# A nanobody against a Streptomyces CGNR zinc finger protein

The target was a zinc finger CGNR domain-containing protein from Streptomyces.

Target sequence: MDFDFVSDHLALDFAGTLSWRTTDRVDLLTAPADLARWVHRSGLSEEPPKVTAAMFRTAVELREAVYRAAASVPDGTRADPADLALIRRTAQHPGVVPQLWAIGEVRRSGDLTQVLASLAVAASDLLGTAERHHIRVCARPNCTRLFLDRSRAASRRWCDKLRCGSSANSAAYRRRRQTRQP

Starting nanobody, numbered sequentially along the chain: QVQLVESVGGLVQPGDSLRLSCAASGPTRSIRSTAWFRQVPGKEREFVSHISRSGSTNYADSVEGRFTISRDSAKRTVYLQMNTLAPEDTAAYYCAASEAYFGNAYNLDFYDSWGQGTLVTVSS

Here is the predicted structure of the unmutated complex.
């Protein structure tokens, strides 16, 4: 599995790097290099940042705090104060600053601390405002992907319509995983 | 992983039109923009056109007014309508897609997925 950015919110895509959390637990962040690649793919930094083993563990802790806090909204549960505190502390550092070089040309570059601060700020703006009410869990059984439903009718049911939304695609995907296709 | 497949290009005469398509498969919900680039042998790949998720378009100066980029979201396909073709338009044409929330559409490193390319030849 490779990174996908289907959640329509940067912080929820970060949280989505661990998927199928109650079953297969597919984590796409297995090493510092994976996180550097994700950051580059997200556009938070044009150059992949350097990531030490200690920074990688901190990033994973932040991801899990963001996931738990975001999931608490559709679950109707109280967020853990420790998770909120981690998000708050991380957001206090300087974030990645956009550099406007020309109309239509913006460049971004930052170290991992700046990247994590930007992610924590994005999570804070989502969870601390009315936008939180649009957080949904994918309707496919056992998919734990969170996404932001920006549709006018509040009608988005799946994180990715082709992967999780088609009855044929959903059933075929489940059968392939159950049959252990090589 | 997003995969991109260009339509077959072709050999055309100066002044002709040709329409290229770029069909996307995989988790296409993650695509935030799509572009066309082209490459003349021995030169660097150069920007042709770009379309964002919102439908905003950009064009290289050399093709503006002659080329039109468009998207059919239901078919998961992006098109490049090329009108008034000239010998200078002869190149391998590549479609590319980015999943990034931020970045420079003119920069090759912005794009995460690339098609294999298709040759367009405008006779001289």
């Amino acid at each position: 599995m490779d990174f996908d950015f289907v959640s329509d919110h940067l912080a929820l895509d970060f949280a989505g790097t661990l998927s199928w959390r109650t079953t297969d637990r597919v984590d796409l962040l297995t090493a510092p290099a994976d996180l550097a690649r994700w950051v580059h793919r997200s556009g938070l930094s044009e150059e992949p940042p350097k990531v030490t083993a200690a920074m990688f563990r901190t990033a994973v802790e932040l991801r899990e705090a963001v996931y738990r806090a975001a999931a608490s909204v559709p679950d109707g549960t109280r967020a853990d104060p420790a998770d909120l505190a981690l998000i708050r502390r991380t957001a206090q550092h300087p974030g990645v600053v956009p550099q406007l070089w020309a109309i239509g040309e913006v460049r971004r570059s930052g170290d991992l601390t700046q990247v994590l601060a930007s992610l924590a700020v994005a999570a804070s703006d989502l969870l601390g405002t009315a936008e939180r009410h649009h957080i949904r869990v994918c309707a496919r059984p056992n998919c734990t992907r969170l996404f932001l439903d920006r549709s006018r009718a509040a009608s988005r049911r799946w994180c990715d319509k082709l992967r999780c939304g088609s009855s044929a695609n959903s059933a075929a995907y489940r059968r392939r995983r159950q049959t252990r296709q090589p | 992983q997003v995969q991109l497949v260009e339509s077959v290009g072709g050999l055309v005469q100066p002044g002709d039109s040709l329409r290229l398509s770029c069909a996307a498969s995989g988790p296409t919900r993650s695509i935030r923009s799509t572009a066309w680039f082209r490459q003349v042998p021995g030169k660097e790949r150069e920007f042709v056109s770009h379309i964002s998720r919102s439908g905003s378009t950009n064009y290289a100066d050399s093709v503006e007014g002659r080329f039109t980029i468009s998207r059919d979201s239901a078919k998961r396909t992006v098109y490049l309508q090329m009108n008034t073709l000239a010998p200078e338009d002869t190149a391998a044409y590549y479609c590319a897609a980015s999943e990034a929330y931020f970045g420079n559409a003119y920069n090759l490193d912005f794009y995460d997925s690339w098609g294999q390319g298709t040759l367009v030849t405008v006779s001289s």

All structures and changes in binding described here were predicted, and none was measured.

## CDR1 and CDR3 contacts

The first mutant, Arg29Lys in the nanobody's CDR1, was predicted to bind worse than the start. Arg29 had formed a salt bridge with the target's Asp8 and rested against its Val6 and Arg156, despite sharing the latter's charge. The lysine mutant could not be placed reliably on the target. Positive charge alone was apparently not enough, and arginine's reach or broad, flat tip may have mattered.

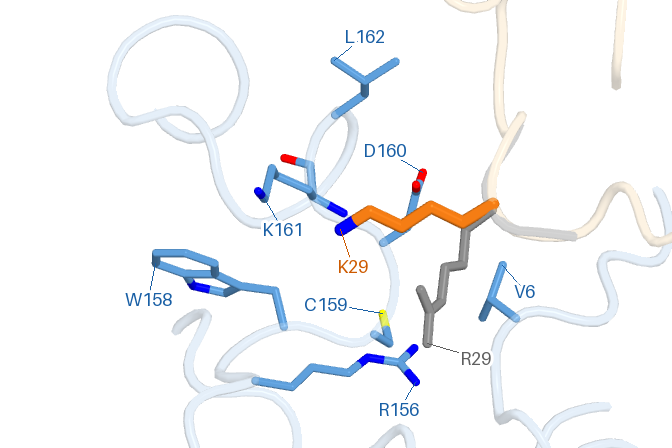
Arg29Lys overlaid on the earlier pose near target Val6 and Arg156, with the old side chain in gray, the new one in orange and target residues in blue. The close-ups each come from a single predicted structure, whose polar contacts are dashed; the text goes by what most predictions agree on, which may be fewer bonds.

With Phe102Trp in CDR3, computed binding went down sharply. Phe102 had nestled against the target's Leu10, Gly43, Leu44 and Arg108, whereas the mutant had no dependable bound structure. Tryptophan is also aromatic, but its double ring may have been too large for this spot.

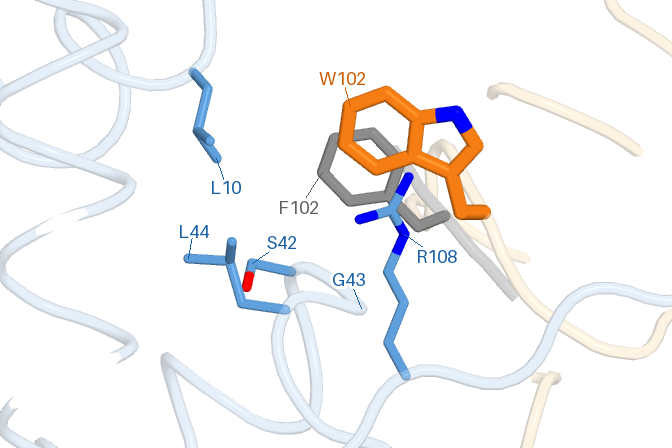
Phe102Trp overlaid on the earlier pose, with target Leu10, Gly43, Leu44 and Arg108.

Glu99Tyr and Asp109Ser, made together in CDR3, were predicted to boost binding, and this mutant became the parent sequence, the base for further changes. Tyr99 lay against the target's Phe5 as the glutamate had, but gave up the salt bridge to target Arg41. Position 109 only grazed target His40, before and after. In CDR1, Ser30 gained a hydrogen bond to the backbone of target Asp4, and Arg29 lost touch with Val6.

Shedding negative charge may have helped against a site rich in acidic residues, though neither change could be credited separately.

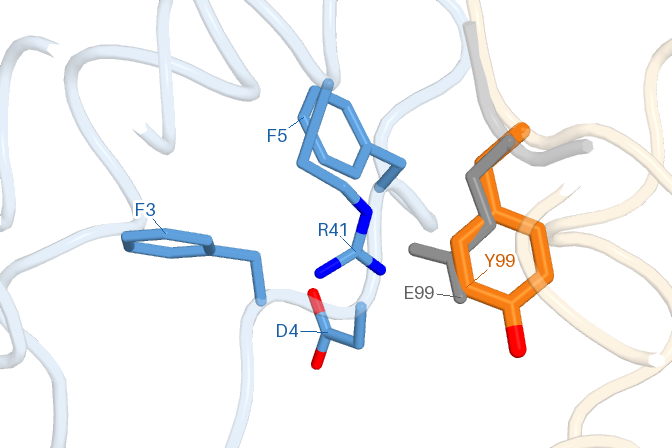
Glu99Tyr with target Phe3, Asp4, Phe5 and Arg41.

The CDR3 double mutant Ala100Ser and Asn104Ser was expected to be a much weaker binder. In the parent sequence, Ala100 only brushed target residues Arg41 to Gly43, and Asn104 was just as lightly engaged with Glu46 and Glu105 to Arg107. The mutant yielded no trustworthy complex, and such faint contacts did not explain why.

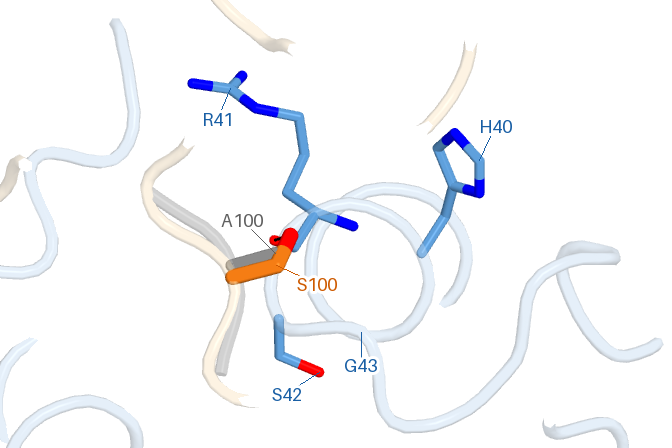
Ala100Ser beside target His40, Arg41, Ser42 and Gly43.

## Around the target's N-terminal loop

Ser30Tyr was predicted to diminish binding greatly. The serine had been hydrogen-bonded to the backbone of target Asp4, and with tyrosine the model found no convincing way to bind. Both side chains carry a hydroxyl, but tyrosine holds it beyond a bulky ring, probably a poor fit so close to the target's main chain.

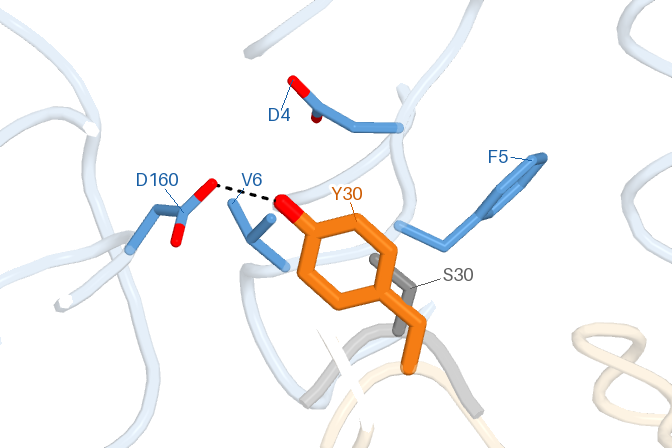
Ser30Tyr near target Asp4, Phe5 and Val6.

Tyr99Thr left computed binding about the same, so the parent sequence kept its tyrosine. Threonine still touched the target's Phe5 and added a hydrogen bond to Arg41, while the nanobody's Ser30 also settled against Phe5. A large ring therefore seemed unnecessary at position 99, and the new hydrogen bond brought no clear net benefit.

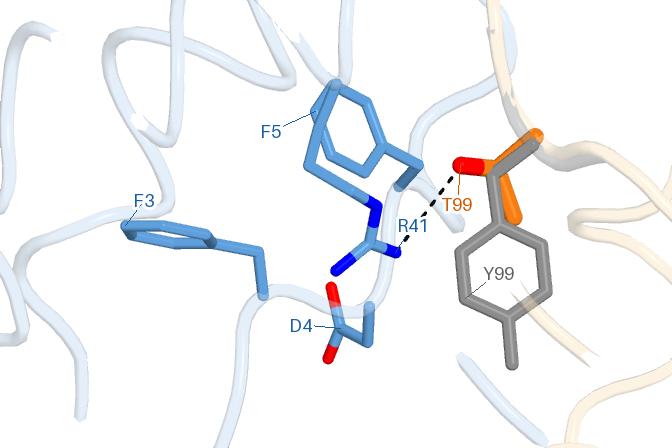
Tyr99Thr with target Phe5 and Arg41.

The Tyr101Asn mutant was predicted to bind far worse. Tyr101, in CDR3, had lain against the target's His9, Leu10 and Asp13. It hydrogen-bonded to Asp13 and to the backbones of His9 and Leu10, and its own backbone paired with that of target Ser42. No reliable pose emerged with asparagine, which can make hydrogen bonds but probably lacked the length and ring surface to replace this network.

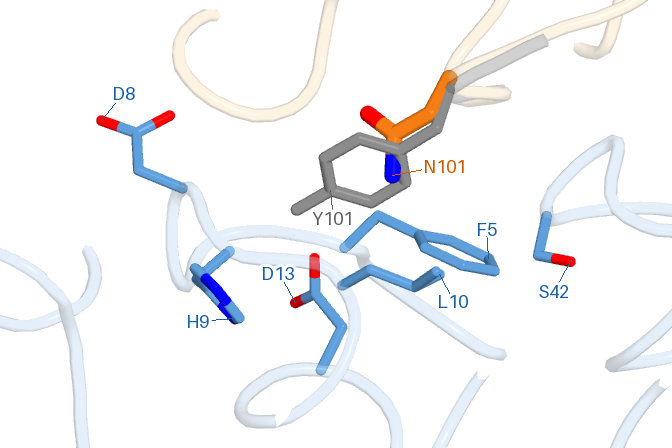
Tyr101Asn overlaid on the earlier pose among target His9, Leu10, Asp13 and Ser42.

Computed binding went up with Tyr99Val, which was carried into the parent sequence. Valine kept the contact with target Phe5, and Ser30 joined it there. The nanobody's Arg32, however, lost a hydrogen bond to the Phe5 backbone and a salt bridge to Asp13.

Valine has nearly the shape of threonine, with a methyl in place of the hydroxyl. Since threonine had only matched tyrosine, the position seemed to prefer a side chain that was both compact and nonpolar.

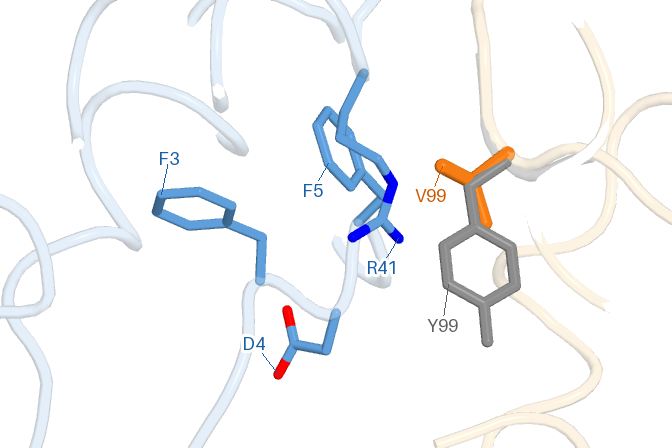
Tyr99Val with target Phe3, Asp4, Phe5 and Arg41.

## Charged and aromatic side chains at the interface

Combining Arg29Asn with Arg32Ala in CDR1 was predicted to diminish binding severely. In this parent sequence, Arg29 leaned on target Arg156 and Arg32 formed a salt bridge with Asp8. The mutant could not be docked with any certainty. Losing positive charge near Asp8 was a plausible cause, and any relief of repulsion from Arg156 was evidently not enough to compensate.

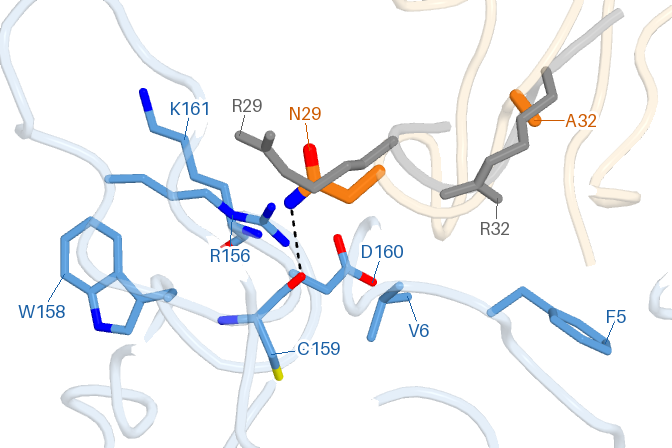
Arg29Asn and Arg32Ala near target Phe5, Val6, Arg156 and Asp160.

Arg32Tyr together with Phe102Arg also sent computed binding far down. The first change removed the charge that paired with target Asp8. The second put a positive charge where a ring had rested on the target's Leu10, Leu44 and positively charged Arg108. No credible pose remained, and either change could have been responsible.

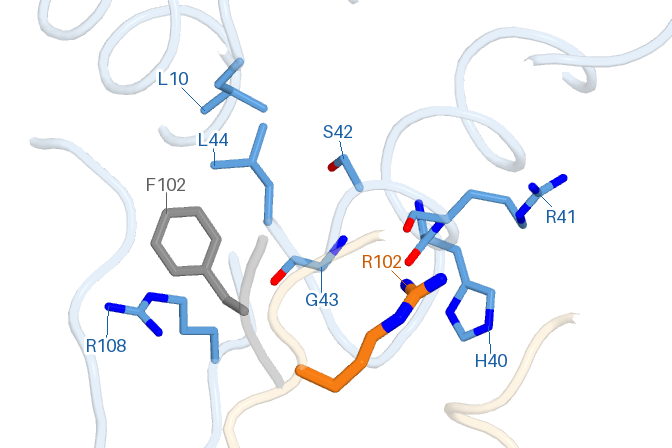
Phe102Arg overlaid on the earlier pose near target Leu10, Leu44 and Arg108.

A mutant carrying Ala100Leu and Tyr101Gln was expected to be a far weaker binder. Ala100 had sat lightly against target Arg41 to Gly43, while Tyr101 had engaged His9, Leu10, Asp13 and Ser42. The mutant's placement was uncertain. Losing the tyrosine ring might have been enough, judging by Tyr101Asn, though leucine could also have crowded the neighboring loop.

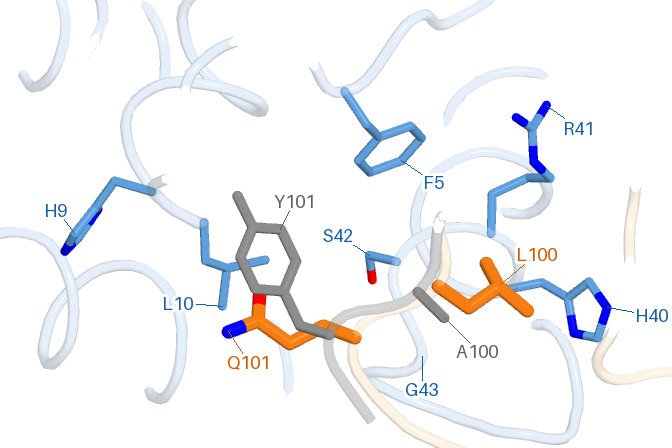
Ala100Leu and Tyr101Gln overlaid on the earlier pose, with target His9, Leu10, Arg41 and Ser42.

Ser30Leu with Ser109Gly was predicted to bind much worse. Ser30 had touched target Phe5 and hydrogen-bonded to the Asp4 backbone, whereas Ser109 had only skimmed His40. The pair gave no dependable complex. Leucine's bulk and lack of a hydroxyl offered one explanation, and a floppier CDR3 with glycine offered another.

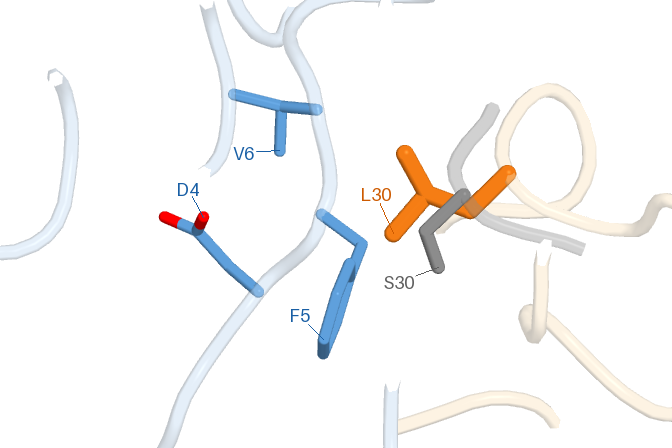
Ser30Leu beside target Asp4, Phe5 and Val6.

For Ser30Gly plus Phe102Tyr, computed binding went down steeply. Glycine removed the side chain that met target Asp4 and Phe5, and tyrosine added a hydroxyl to the ring lying against Leu10, Gly43, Leu44 and Arg108. Again the bound structure was left in doubt. A snug, mostly nonpolar site at 102 would fit all the substitutions made there, but this pair could not assign the loss to either change.

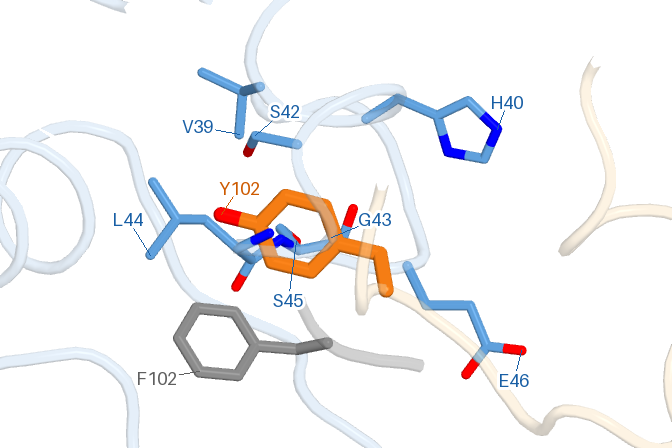
Phe102Tyr overlaid on the earlier pose near target Gly43, Leu44, Ser45 and Glu46.

## The edges of the interface

Gly103Val in CDR3 was expected to make a stronger binder, and it joined the parent sequence. Neither glycine nor valine made a lasting contact with the target, but other nanobody residues shifted. Arg32 regained its hydrogen bond to the Phe5 backbone and its salt bridge to Asp13, and Asn58 in CDR2 gained a hydrogen bond to the backbone of target Gly104. Meanwhile, Ser30 and Tyr101 lost their hydrogen bonds to the backbones of Asp4 and Leu10, respectively.

The effect was probably indirect. Valine allows far fewer backbone shapes than glycine and may have steadied the loop.

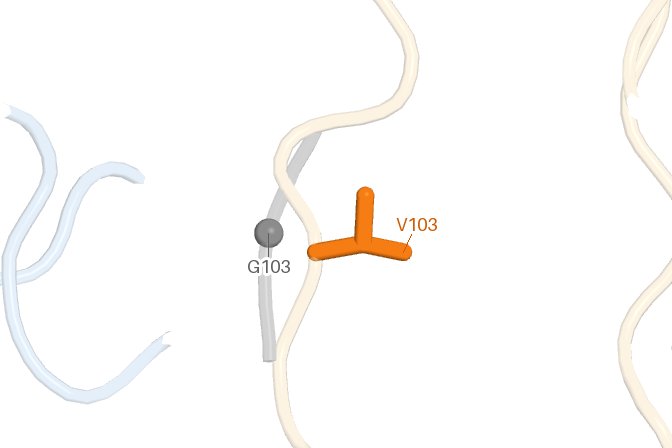
Gly103Val, with no target residue close enough to be drawn.

Gly26Pro, in CDR1, made little difference to computed binding and was not kept. Proline pressed against the target's Leu162, which glycine had hardly reached, and Tyr101 recovered its hydrogen bond to the Leu10 backbone. The added nonpolar contact may have been too peripheral to matter.

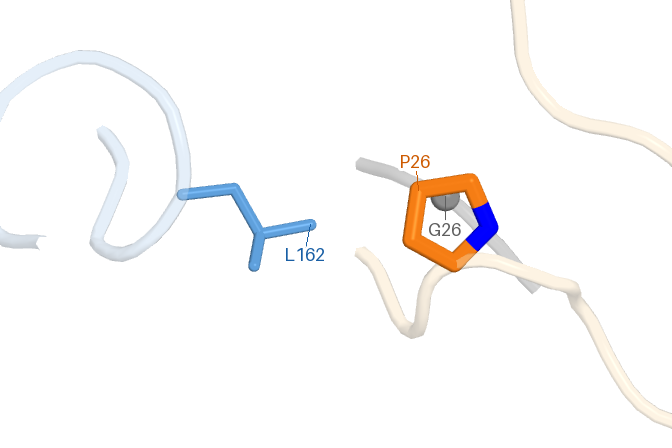
Gly26Pro next to target Leu162.

Asn104Ser, this time on its own, was predicted to diminish binding, so the asparagine stayed. In this parent sequence, Asn104 lay against the target's Glu46 and Glu105 and hydrogen-bonded to both. Serine kept a bond to Glu46 and found the backbone of target Val106, but no longer held Glu105. The nanobody's Asn107 also lost its bond to the Glu46 backbone. The longer amide seemed better able to span the two glutamates.

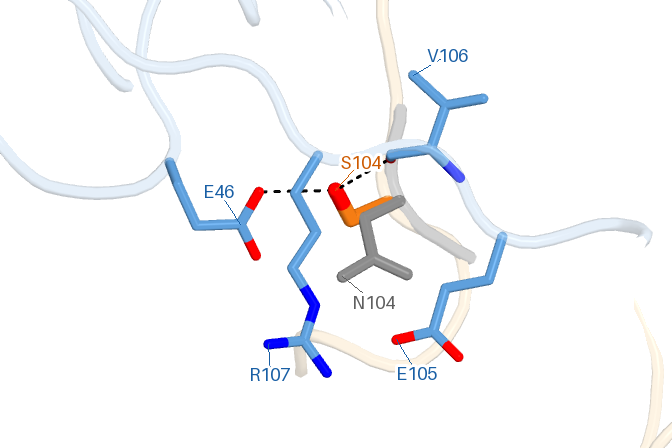
Asn104Ser among target Glu46, Glu105, Val106 and Arg107.

The CDR3 mutant Phe110Leu was predicted to bind about as well as the parent sequence, which stayed as it was. Phenylalanine had covered target His40, Gly43 and Glu46, while leucine reached only Glu46. The nanobody's Phe102 gained contact with Leu10, but Asn104 let go of Glu105 and Asn107 lost its bond to the Glu46 backbone. These shifts did not readily explain the even result.

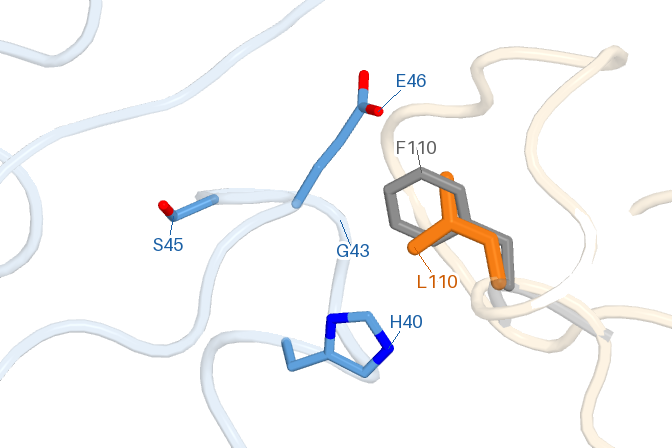
Phe110Leu with target His40, Gly43, Ser45 and Glu46.

## What the target wants from a binder

The best design was the Gly103Val mutant, which differed from the start by Glu99Val, Gly103Val and Asp109Ser. It had a confidently modelled interface and was predicted to bind far better than the starting nanobody.

Final sequence: QVQLVESVGGLVQPGDSLRLSCAASGPTRSIRSTAWFRQVPGKEREFVSHISRSGSTNYADSVEGRFTISRDSAKRTVYLQMNTLAPEDTAAYYCAASVAYFVNAYNLSFYDSWGQGTLVTVSS

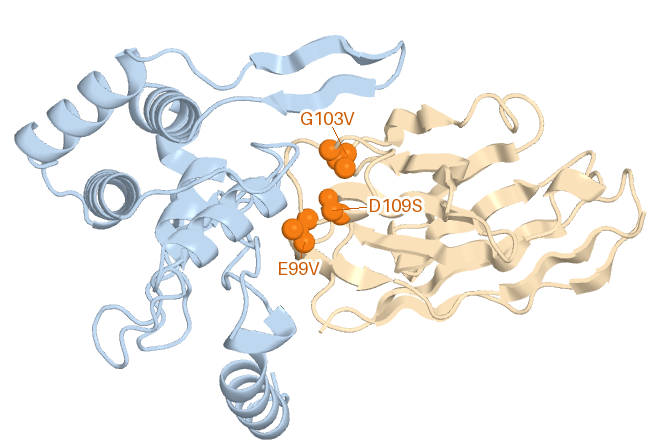
The whole final complex, with the target in pale blue, the nanobody in pale orange and side chains that differ from the start as orange spheres.

The predictions favored an aromatic pair at the heart of CDR3. Tyr101 combined ring packing with hydrogen bonds at the target's His9 and Asp13, while Phe102 lay against Gly43, Leu44 and Arg108. Beside them, a compact nonpolar side chain at 99 suited target Phe5, and valine outdid glycine at 103 without steadily touching the target.

Around this core, the models favored arginines facing the target's Asp8, supplied by Arg29, Arg32 and Arg53, and a small serine at 30 next to Phe5. Asparagine at 104 bridged target Glu46 and Glu105. Ser109 hydrogen-bonded to His40, and Asp112 paired with Arg41. Arg53 and Asp112 were never varied, and positions 32, 100 and 109 changed only alongside others, so their individual importance was less certain.

The predictions argued against swapping Tyr101 for an amide, enlarging Phe102 or Ser30, shortening Asn104, or treating lysine as a stand-in for Arg29. Positions 26 and 110 tolerated the substitutions tried, but offered no predicted gain.